# Reshaping a nanobody against a FAS1-like dehydratase domain

The surface this nanobody covers has two parts: the exposed edge of a β-strand, and a neighbouring patch of helices and loops with several nonpolar side chains. It belongs to a FAS1-like dehydratase domain-containing protein from Clostridia. Nothing here is measured; structures and outcomes alike are computed predictions.

Target sequence: MLCKELIGRESEPIPLKIRIEEVRRFAEAIGVRFDNQVPVTFVGTLLQANIPGIQLSIPGTIHGEQKITYYRPLNVGDSLTYKKKIKDIYERSGRSGIKTFVELETTGYDLAGELVFSSTSVLIAPSKEDGK

Starting nanobody: EVQLVESGGGLVQAGGSLRLSCAASGFTFSIVQMDWYRQAPGKQRVVVASITSSGGTYYSNSVKGRFTISRDNAKNTVYLQMNSLKPEDTAVYYCAAITQLSPNTVIQYWGQGTQVTVSS

Co-folded model of the target and the binder:
């Protein structure tokens, strides 16, 4: 399932409207003042996108770090489109077996096509081979 | 390297209690806000509770009054006490932390998750 042939595979474009009520609920739950500004971790909740031919919600998958870079701030009311892409798949071996790492890239664009944010996530899948 | 390791999940009947723990390493725990998120099957991951470095606590409306977040900086551990559990609390619970890498870049760290299942 997780093989190098999947590198470069993308999701369909996903519309994202920054709605005031969703931002307010998020801001309250993380203890930041609700303002016109979107909290920096809000886009982290966008990890759940379908990439054709792969299932990323496999039991035992470890969600690692997520780097989020903003090229401009997000504000309430913004309309964006984002895509997820498999940027890399690689293995790391050790005494306890082989672990597969999946690097996902999320890129968000405004309606003028300008890059607003990018995010890279690392997922660690359990090994399926005998070398576990 | 940063690691967040959740534990304490399990199967519990409605009305019961569970206490989740998240052991953290690889960063200065005492200056970082810690969050708990949950993800039910087929749903987006949502934040349920947060605790600031100074101990301020915040909750989503769905868990307020039932869940209590706390931290022990000497043990680099954050906790989630979950009382009066309901079937709709069934989810994988994730511990999270955020650090500033540069003025325009943040890193959010996630744990592996621990399953909580509340039976009716």
């Amino acid at each position: 399932m997780l093989c190098k042939e999947l590198i470069g595979r993308e999701s369909e474009p996903i519309p994202l409207k920054i709605r005031i009520e969703e931002v307010r609920r998020f801001a309250e739950a993380i203890g930041v003042r609700f303002d016109n500004q979107v909290p920096v971790t809000f886009v982290g909740t966008l990890l759940q996108a379908n990439i054709p031919g792969i299932q990323l919600s496999i039991p035992g998958t470890i969600h690692g770090e997520q780097k989020i870079t903003y090229y401009r701030p997000l504000n309430v009311g913004d309309s964006l489109t984002y895509k997820k892409k498999i940027k890399d798949i690689y293995e790391r071996s050790g005494r306890s077996g082989i672990k597969t790492f999946v690097e996902l890239e999320t890129t968000g664009y405004d309606l003028a096509g300008e890059l607003v944010f990018s995010s890279t996530s690392v997922l660690i899948a359990p090994s399926k081979e005998d070398g576990k | 390297e940063v690691q967040l390791v959740e534990s304490g999940g399990g199967l519990v009947q409605a009305g019961g209690s569970l206490r989740l723990s998240c052991a953290a390493s690889g960063f200065t725990f005492s200056i970082v806000q810690m969050d708990w998120y949950r993800q039910a099957p087929g749903k987006q991951r949502v934040v349920v509770a947060s605790i600031t470095s100074s101990g301020g606590t915040y909750y989503s409306n769905s868990v307020k009054g039932r869940f209590t977040i706390s931290r022990d900086n000497a043990k680099n551990t954050v906790y989630l006490q979950m009382n009066s559990l309901k079937p709709e609390d069934t989810a994988v619970y994730y511990c999270a932390a955020i650090t500033q890498l540069s003025p325009n870049t943040v890193i959010q760290y996630w744990g592996q998750g621990t399953q909580v299942t509340v039976s009716s």

Numbering runs sequentially along each chain and follows no antibody scheme. The binder's CDR3 and following framework, from N104 to W110, pair backbone to backbone with the target strand from G64 to Y70. Binder V47, S50 and Y58 gather around target I30. Each round alters the template, meaning the best design so far.

## Round 1: V106K

In CDR3, V106 rests against target V40 and I68 and pairs with the latter's backbone. Is binding lost with V106K?

Yes, predicted binding declines, and the template stands. The nanobody docks differently, with K106 only grazing target Q48, A49 and N50. A charged lysine is probably costly to bury in valine's nonpolar site.

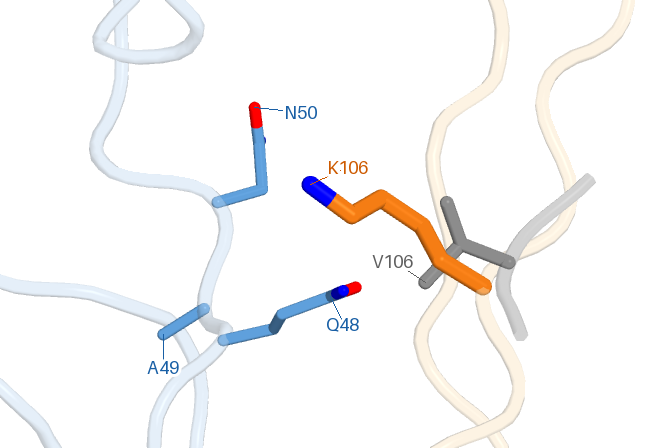
V106K near target Q48, A49 and N50, with the designs superimposed: old side chain gray, new one orange, target residues blue. Dashes in these pictures mark polar contacts in a single prediction; only those that persist from model to model count as bonds in the text.

## Round 2: Q33Y

In CDR1, Q33 hydrogen-bonds to the backbone of target I30. Does the Q33Y variant bind more tightly than the template?

No, it is predicted to bind less tightly, so glutamine stays. Tyrosine touches target I30 and T41 and hydrogen-bonds to the threonine, but the pose shifts. Binder V47 leaves target F26 and I30, and binder S50 loses its bond to target A29. The larger ring may lever its neighbours away.

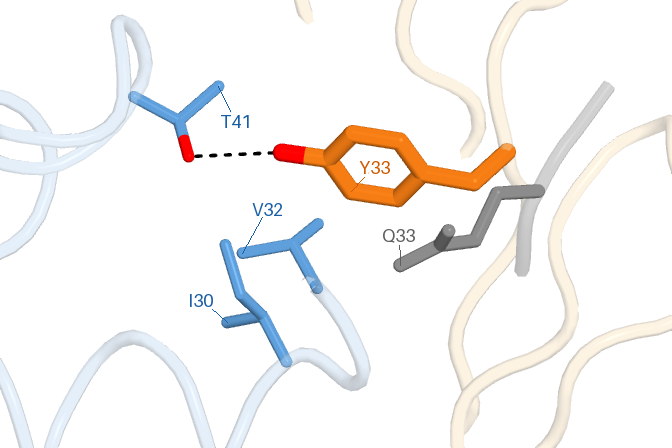
Q33Y beside target I30, V32 and T41.

## Round 3: T105K+Q108G

In CDR3, T105 leans on target K67 and hydrogen-bonds to target T69. Binder Q108 touches target T41 and pairs with the backbone of target Q66. Does T105K+Q108G outperform the template at binding?

No, it underperforms badly in the prediction and is dropped. No reliable pose emerges, so contacts cannot explain why. Lysine might repel target K67, and glycine might loosen the strand, but neither change is tested alone.

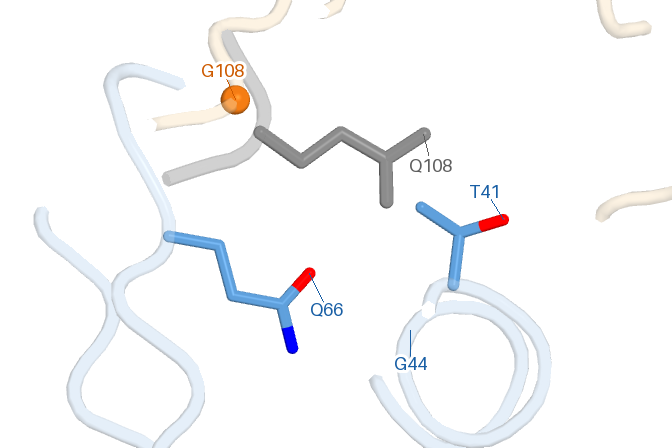
Q108G laid onto the template's pose, near target T41, G44 and Q66.

## Round 4: N104D

In CDR3, N104 hydrogen-bonds to the backbone of target Y70 through both main chain and side chain. How would you characterise the impact of N104D on the bound state?

Its computed stability is essentially unaltered, and the template stands. Aspartate finds no lasting partner, while binder Q33 and Y94 let go of target I30 and H63, respectively. These contacts appear to contribute little.

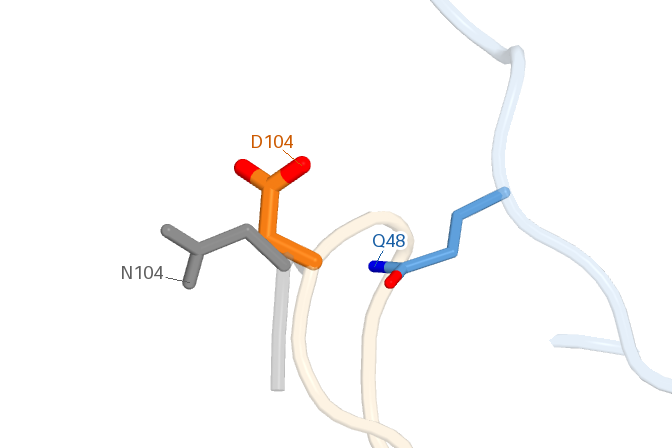
N104D with target Q48, the designs superimposed.

## Round 5: T52I+Q100M

Neither T52 in CDR2 nor Q100 in CDR3 touches the target consistently. Is binding lower or higher after T52I+Q100M?

Predicted binding is higher, and this variant becomes the template. Binder I52 still has no steady partner, and M100 just brushes target V40. Hydrogen bonds from binder Q33, R45 and S50 disappear. The contacts do not readily explain the gain, and neither change can take sole credit.

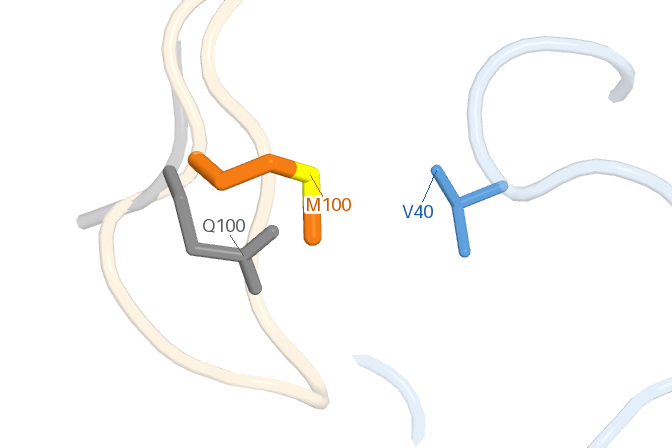
Q100M beside target V40.

## Round 6: T105L

Binder T105 still lies against target K67 and hydrogen-bonds to target T69. Is binding lost with T105L?

Yes, modelled binding declines, so threonine stays. Leucine touches both residues but cannot make the hydrogen bond, and binder W110 no longer rests on target G64. Threonine's hydroxyl and its strand-favouring branched shape may both matter.

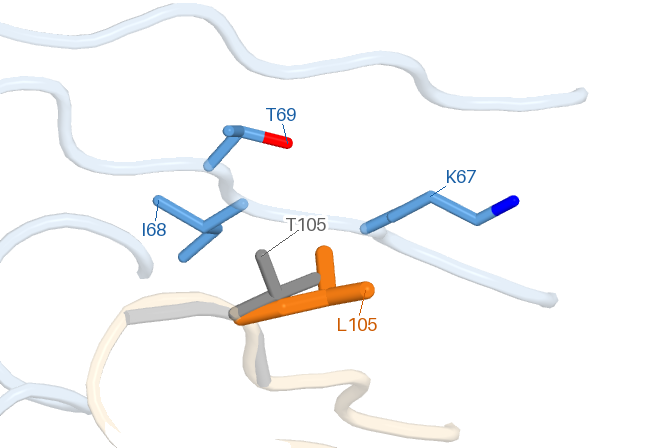
T105L opposite target K67, I68 and T69.

## Round 7: Q108M

Binder Q108 sits in the paired strand, touching target T41 and bonding to the backbone of target Q66. Does the Q108M variant bind more tightly than the template?

Yes, it is predicted to bind far more tightly, and it becomes the template. Methionine keeps the same contacts, although binder W110 and Q112 lose their packing against target G64 and I62, respectively. With no new partner to explain the gain, a plausible reason is that a flexible nonpolar chain is easier to bury here than an amide.

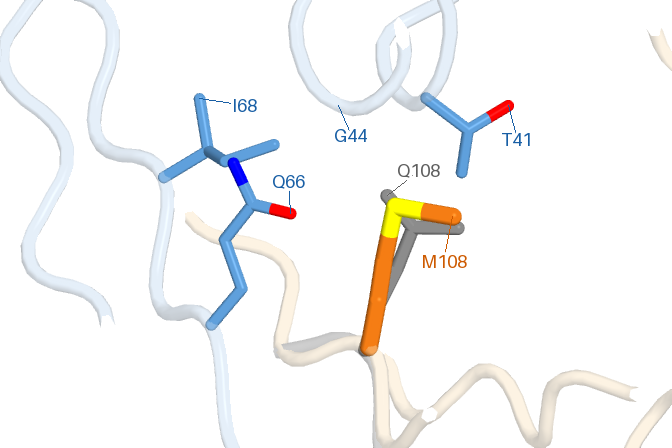
Q108M among target T41, G44, Q66 and I68.

## Round 8: S50N+Y58R

In CDR2, S50 touches target I30, while Y58 covers target I30 and G31. Does S50N+Y58R outperform the template at binding?

No, it is predicted to underperform by a wide margin and is set aside. The contacts persist, and asparagine even adds a hydrogen bond to the backbone of target I30. Arginine may cover this patch less well than an aromatic ring, or asparagine may crowd it; the contacts do not settle this.

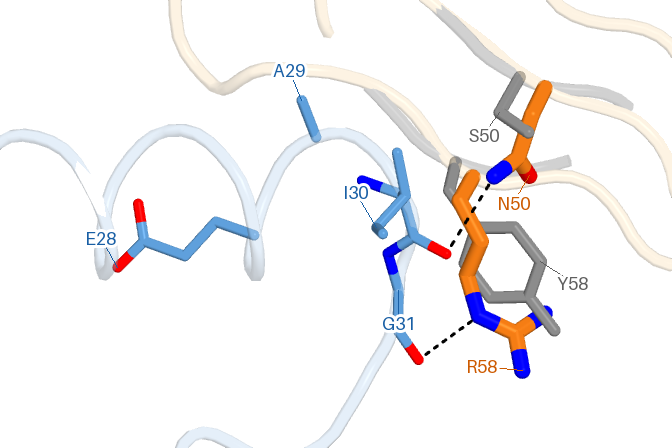
S50N+Y58R near target E28, A29, I30 and G31.

## Round 9: T105F

Binder T105 touches target K67 and hydrogen-bonds across the strand pair to target T69. What does T105F do to the bound state?

The modelled complex is destabilised, so threonine stays. Phenylalanine touches target K67 but gives up the hydrogen bond. Elsewhere, binder M108 and Q112 reach target I68 and I62, respectively. As with leucine, nonpolar bulk seems a poor exchange for a small polar side chain.

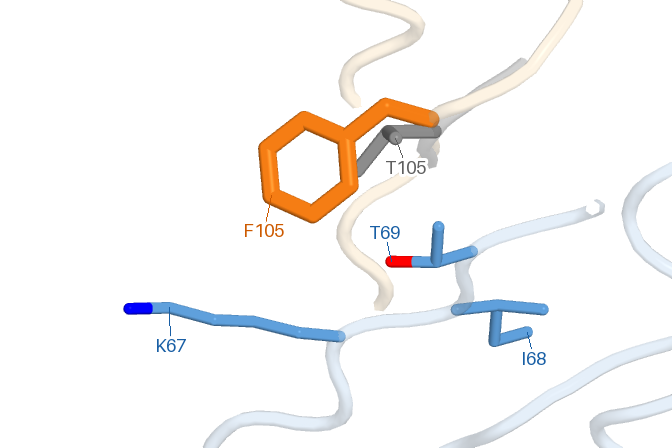
T105F opposite target K67, I68 and T69.

## Round 10: I107Y+M108F

In CDR3, I107 lies against target E65 and K67, while M108 touches target T41 and pairs with target Q66. Is binding lower or higher after I107Y+M108F?

Computed binding is much lower, and the template stands. The old contacts survive, and phenylalanine also reaches target G44 and I68. The rings may be too bulky for the paired strands, though their separate effects are unknown.

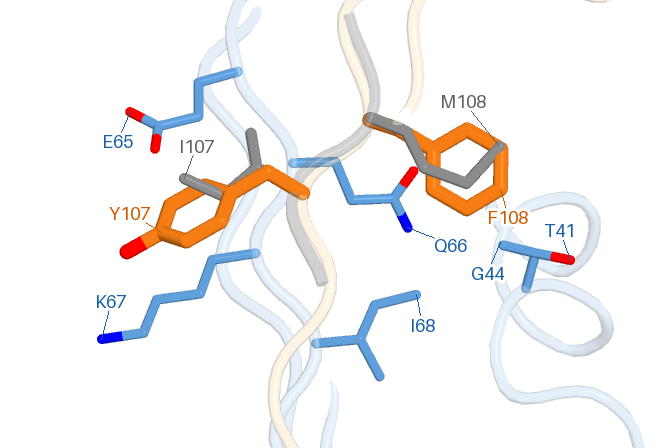
I107Y+M108F with target T41, G44 and E65 through I68.

## Round 11: M100Q+M108R

Binder M100 now rests on target V40, and binder M108 meets target T41 and Q66. Is binding lost with M100Q+M108R?

Yes, predicted binding declines, and both methionines stay. The nanobody adopts another pose. Glutamine touches target I14 and bonds to the backbone of target Q48 and N50, while arginine hydrogen-bonds to target N50 and Q55. Burying a charge at binder position 108 may disfavour the original pose, but that change is not isolated.

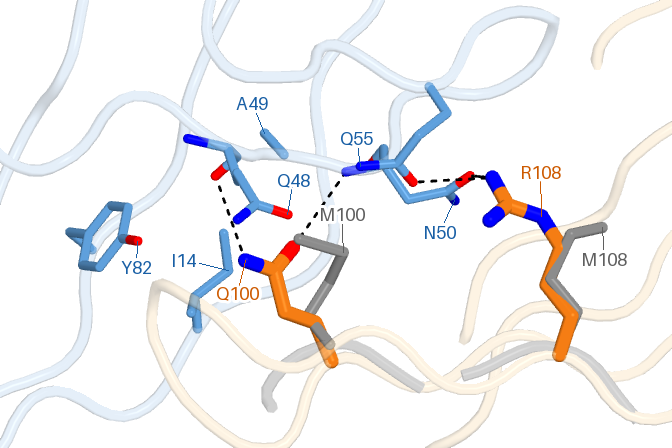
M100Q+M108R near target I14, Q48, N50 and Q55, the designs superimposed.

## Round 12: M108Y

Binder M108 nestles against target T41 while its backbone pairs with target Q66. Does the M108Y variant bind more tightly than the template?

No, it is expected to bind far less tightly, so methionine stays. Tyrosine keeps the pairing, bonds to the backbone of target T41 and G44, and touches target G44 and I68. The pose shifts: binder Q33, R45 and I52 gain contacts, but V47 leaves target F26, A29 and I30. The rigid ring probably fits only at the expense of that nonpolar patch.

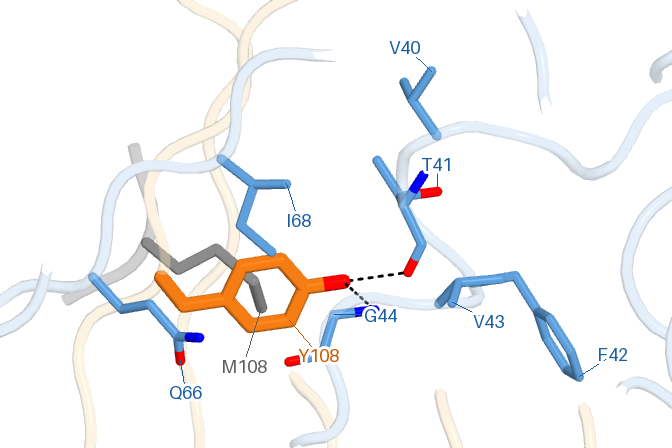
M108Y among target T41, G44, Q66 and I68.

## Round 13: Y59L

In CDR2, Y59 only skims target E28 and A29. Does the Y59L variant outperform the template at binding?

No, they perform alike in the prediction, and the template is kept. Leucine skims the same residues, suggesting that this peripheral position bears little load.

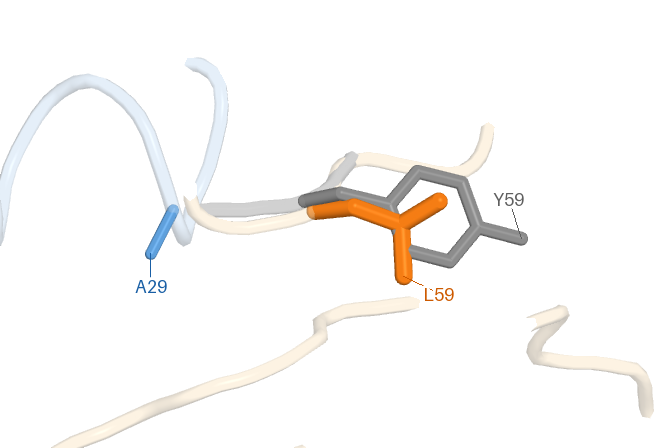
Y59L beside target A29.

## Round 14: M100Q+L101E

In CDR3, M100 rests on target V40, and L101 grazes target K67. How does M100Q+L101E affect the bound state?

Its predicted stability is about the same, so the template stands. Glutamine has no steady partner, glutamate forms a salt bridge with target K67, and binder Q112 regains target I62. Gains and losses may cancel, or each may be small.

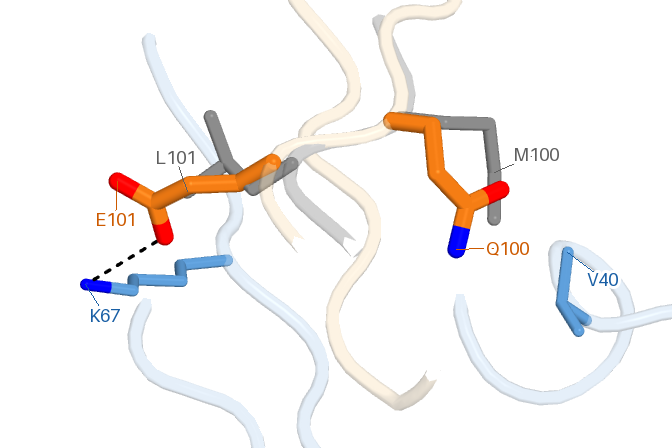
M100Q+L101E near target V40 and K67.

## Round 15: Y58L+I98S

Y58 in CDR2 covers target I30 and G31, and I98 in CDR3 presses on target T41. Is binding lower or higher after Y58L+I98S?

Predicted binding is far lower, and neither change is kept. Leucine reaches only target G31, and serine scarcely meets target T41. Binder M100 leaves target V40, although binder L101 settles against target K67. Together, the smaller side chains probably leave the interface underpacked.

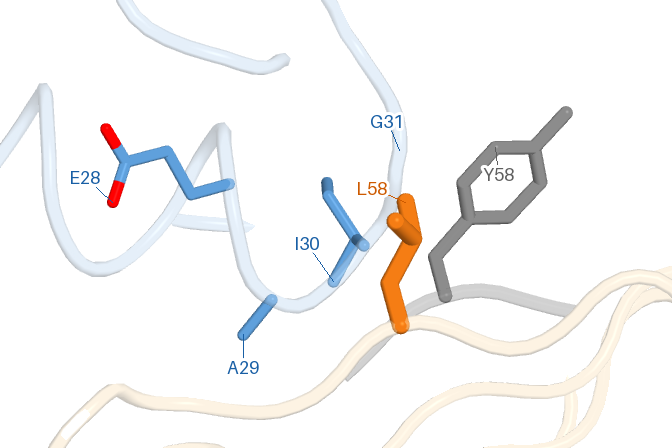
Y58L near target E28, A29, I30 and G31.

## Round 16: I107Y+M108Y

Binder I107 lies against target E65 and K67, and binder M108 meets target T41 and Q66. Is binding lost with I107Y+M108Y?

Yes, modelled binding declines sharply, and the template stands. Y107 keeps isoleucine's partners. Y108 keeps its strand pairing, touches target T41, G44, Q66 and I68, and bonds to the backbone of target T41 and G44. However, binder W110 loses its backbone bond to target G64, suggesting that the added bulk strains the end of the pairing.

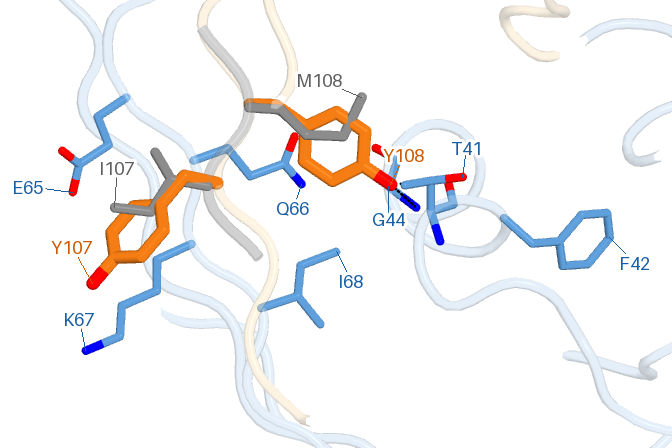
I107Y+M108Y with target T41, G44 and E65 through I68.

## What the target wants

The best design overall is T52I+Q100M+Q108M, predicted with a confident interface to bind far better than the starting nanobody.

Final sequence: EVQLVESGGGLVQAGGSLRLSCAASGFTFSIVQMDWYRQAPGKQRVVVASIISSGGTYYSNSVKGRFTISRDNAKNTVYLQMNSLKPEDTAVYYCAAITMLSPNTVIMYWGQGTQVTVSS

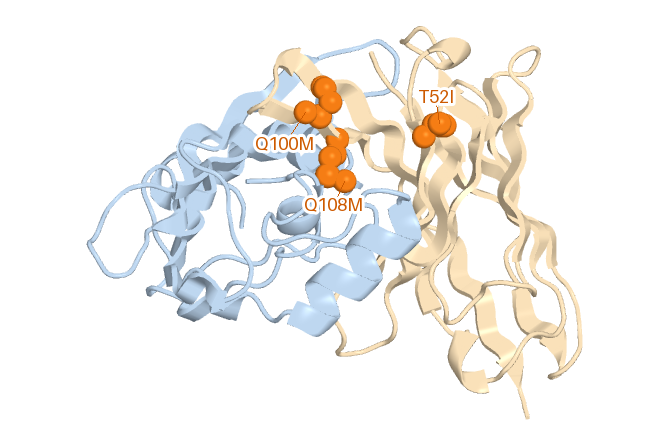
The whole final complex, target pale blue and binder pale orange, with the side chains of T52I+Q100M+Q108M as orange spheres.

The predictions favour a binder strand running along the target's edge, with binder V106, M108 and W110 pairing with target I68, Q66 and G64, respectively. Flexible, nonpolar methionine at binder position 108 gives the clearest gain, whereas every variant with a ring, arginine or glycine there fares worse, though most carry a second change. Threonine is preferred to larger nonpolar residues at binder position 105, and valine to lysine at 106.

Over the helical patch, the predictions favour keeping binder V47, S50 and aromatic Y58 around target I30, and binder I98 against target T41, although no round isolates these positions. Binder I52 and M100 help as a pair, while positions 59 and 104 tolerate the changes tried. Avoid burying charge, shrinking the side chains that cover this patch, or forcing rings into binder positions 33 and 108: extra contacts there come with weaker predicted binding.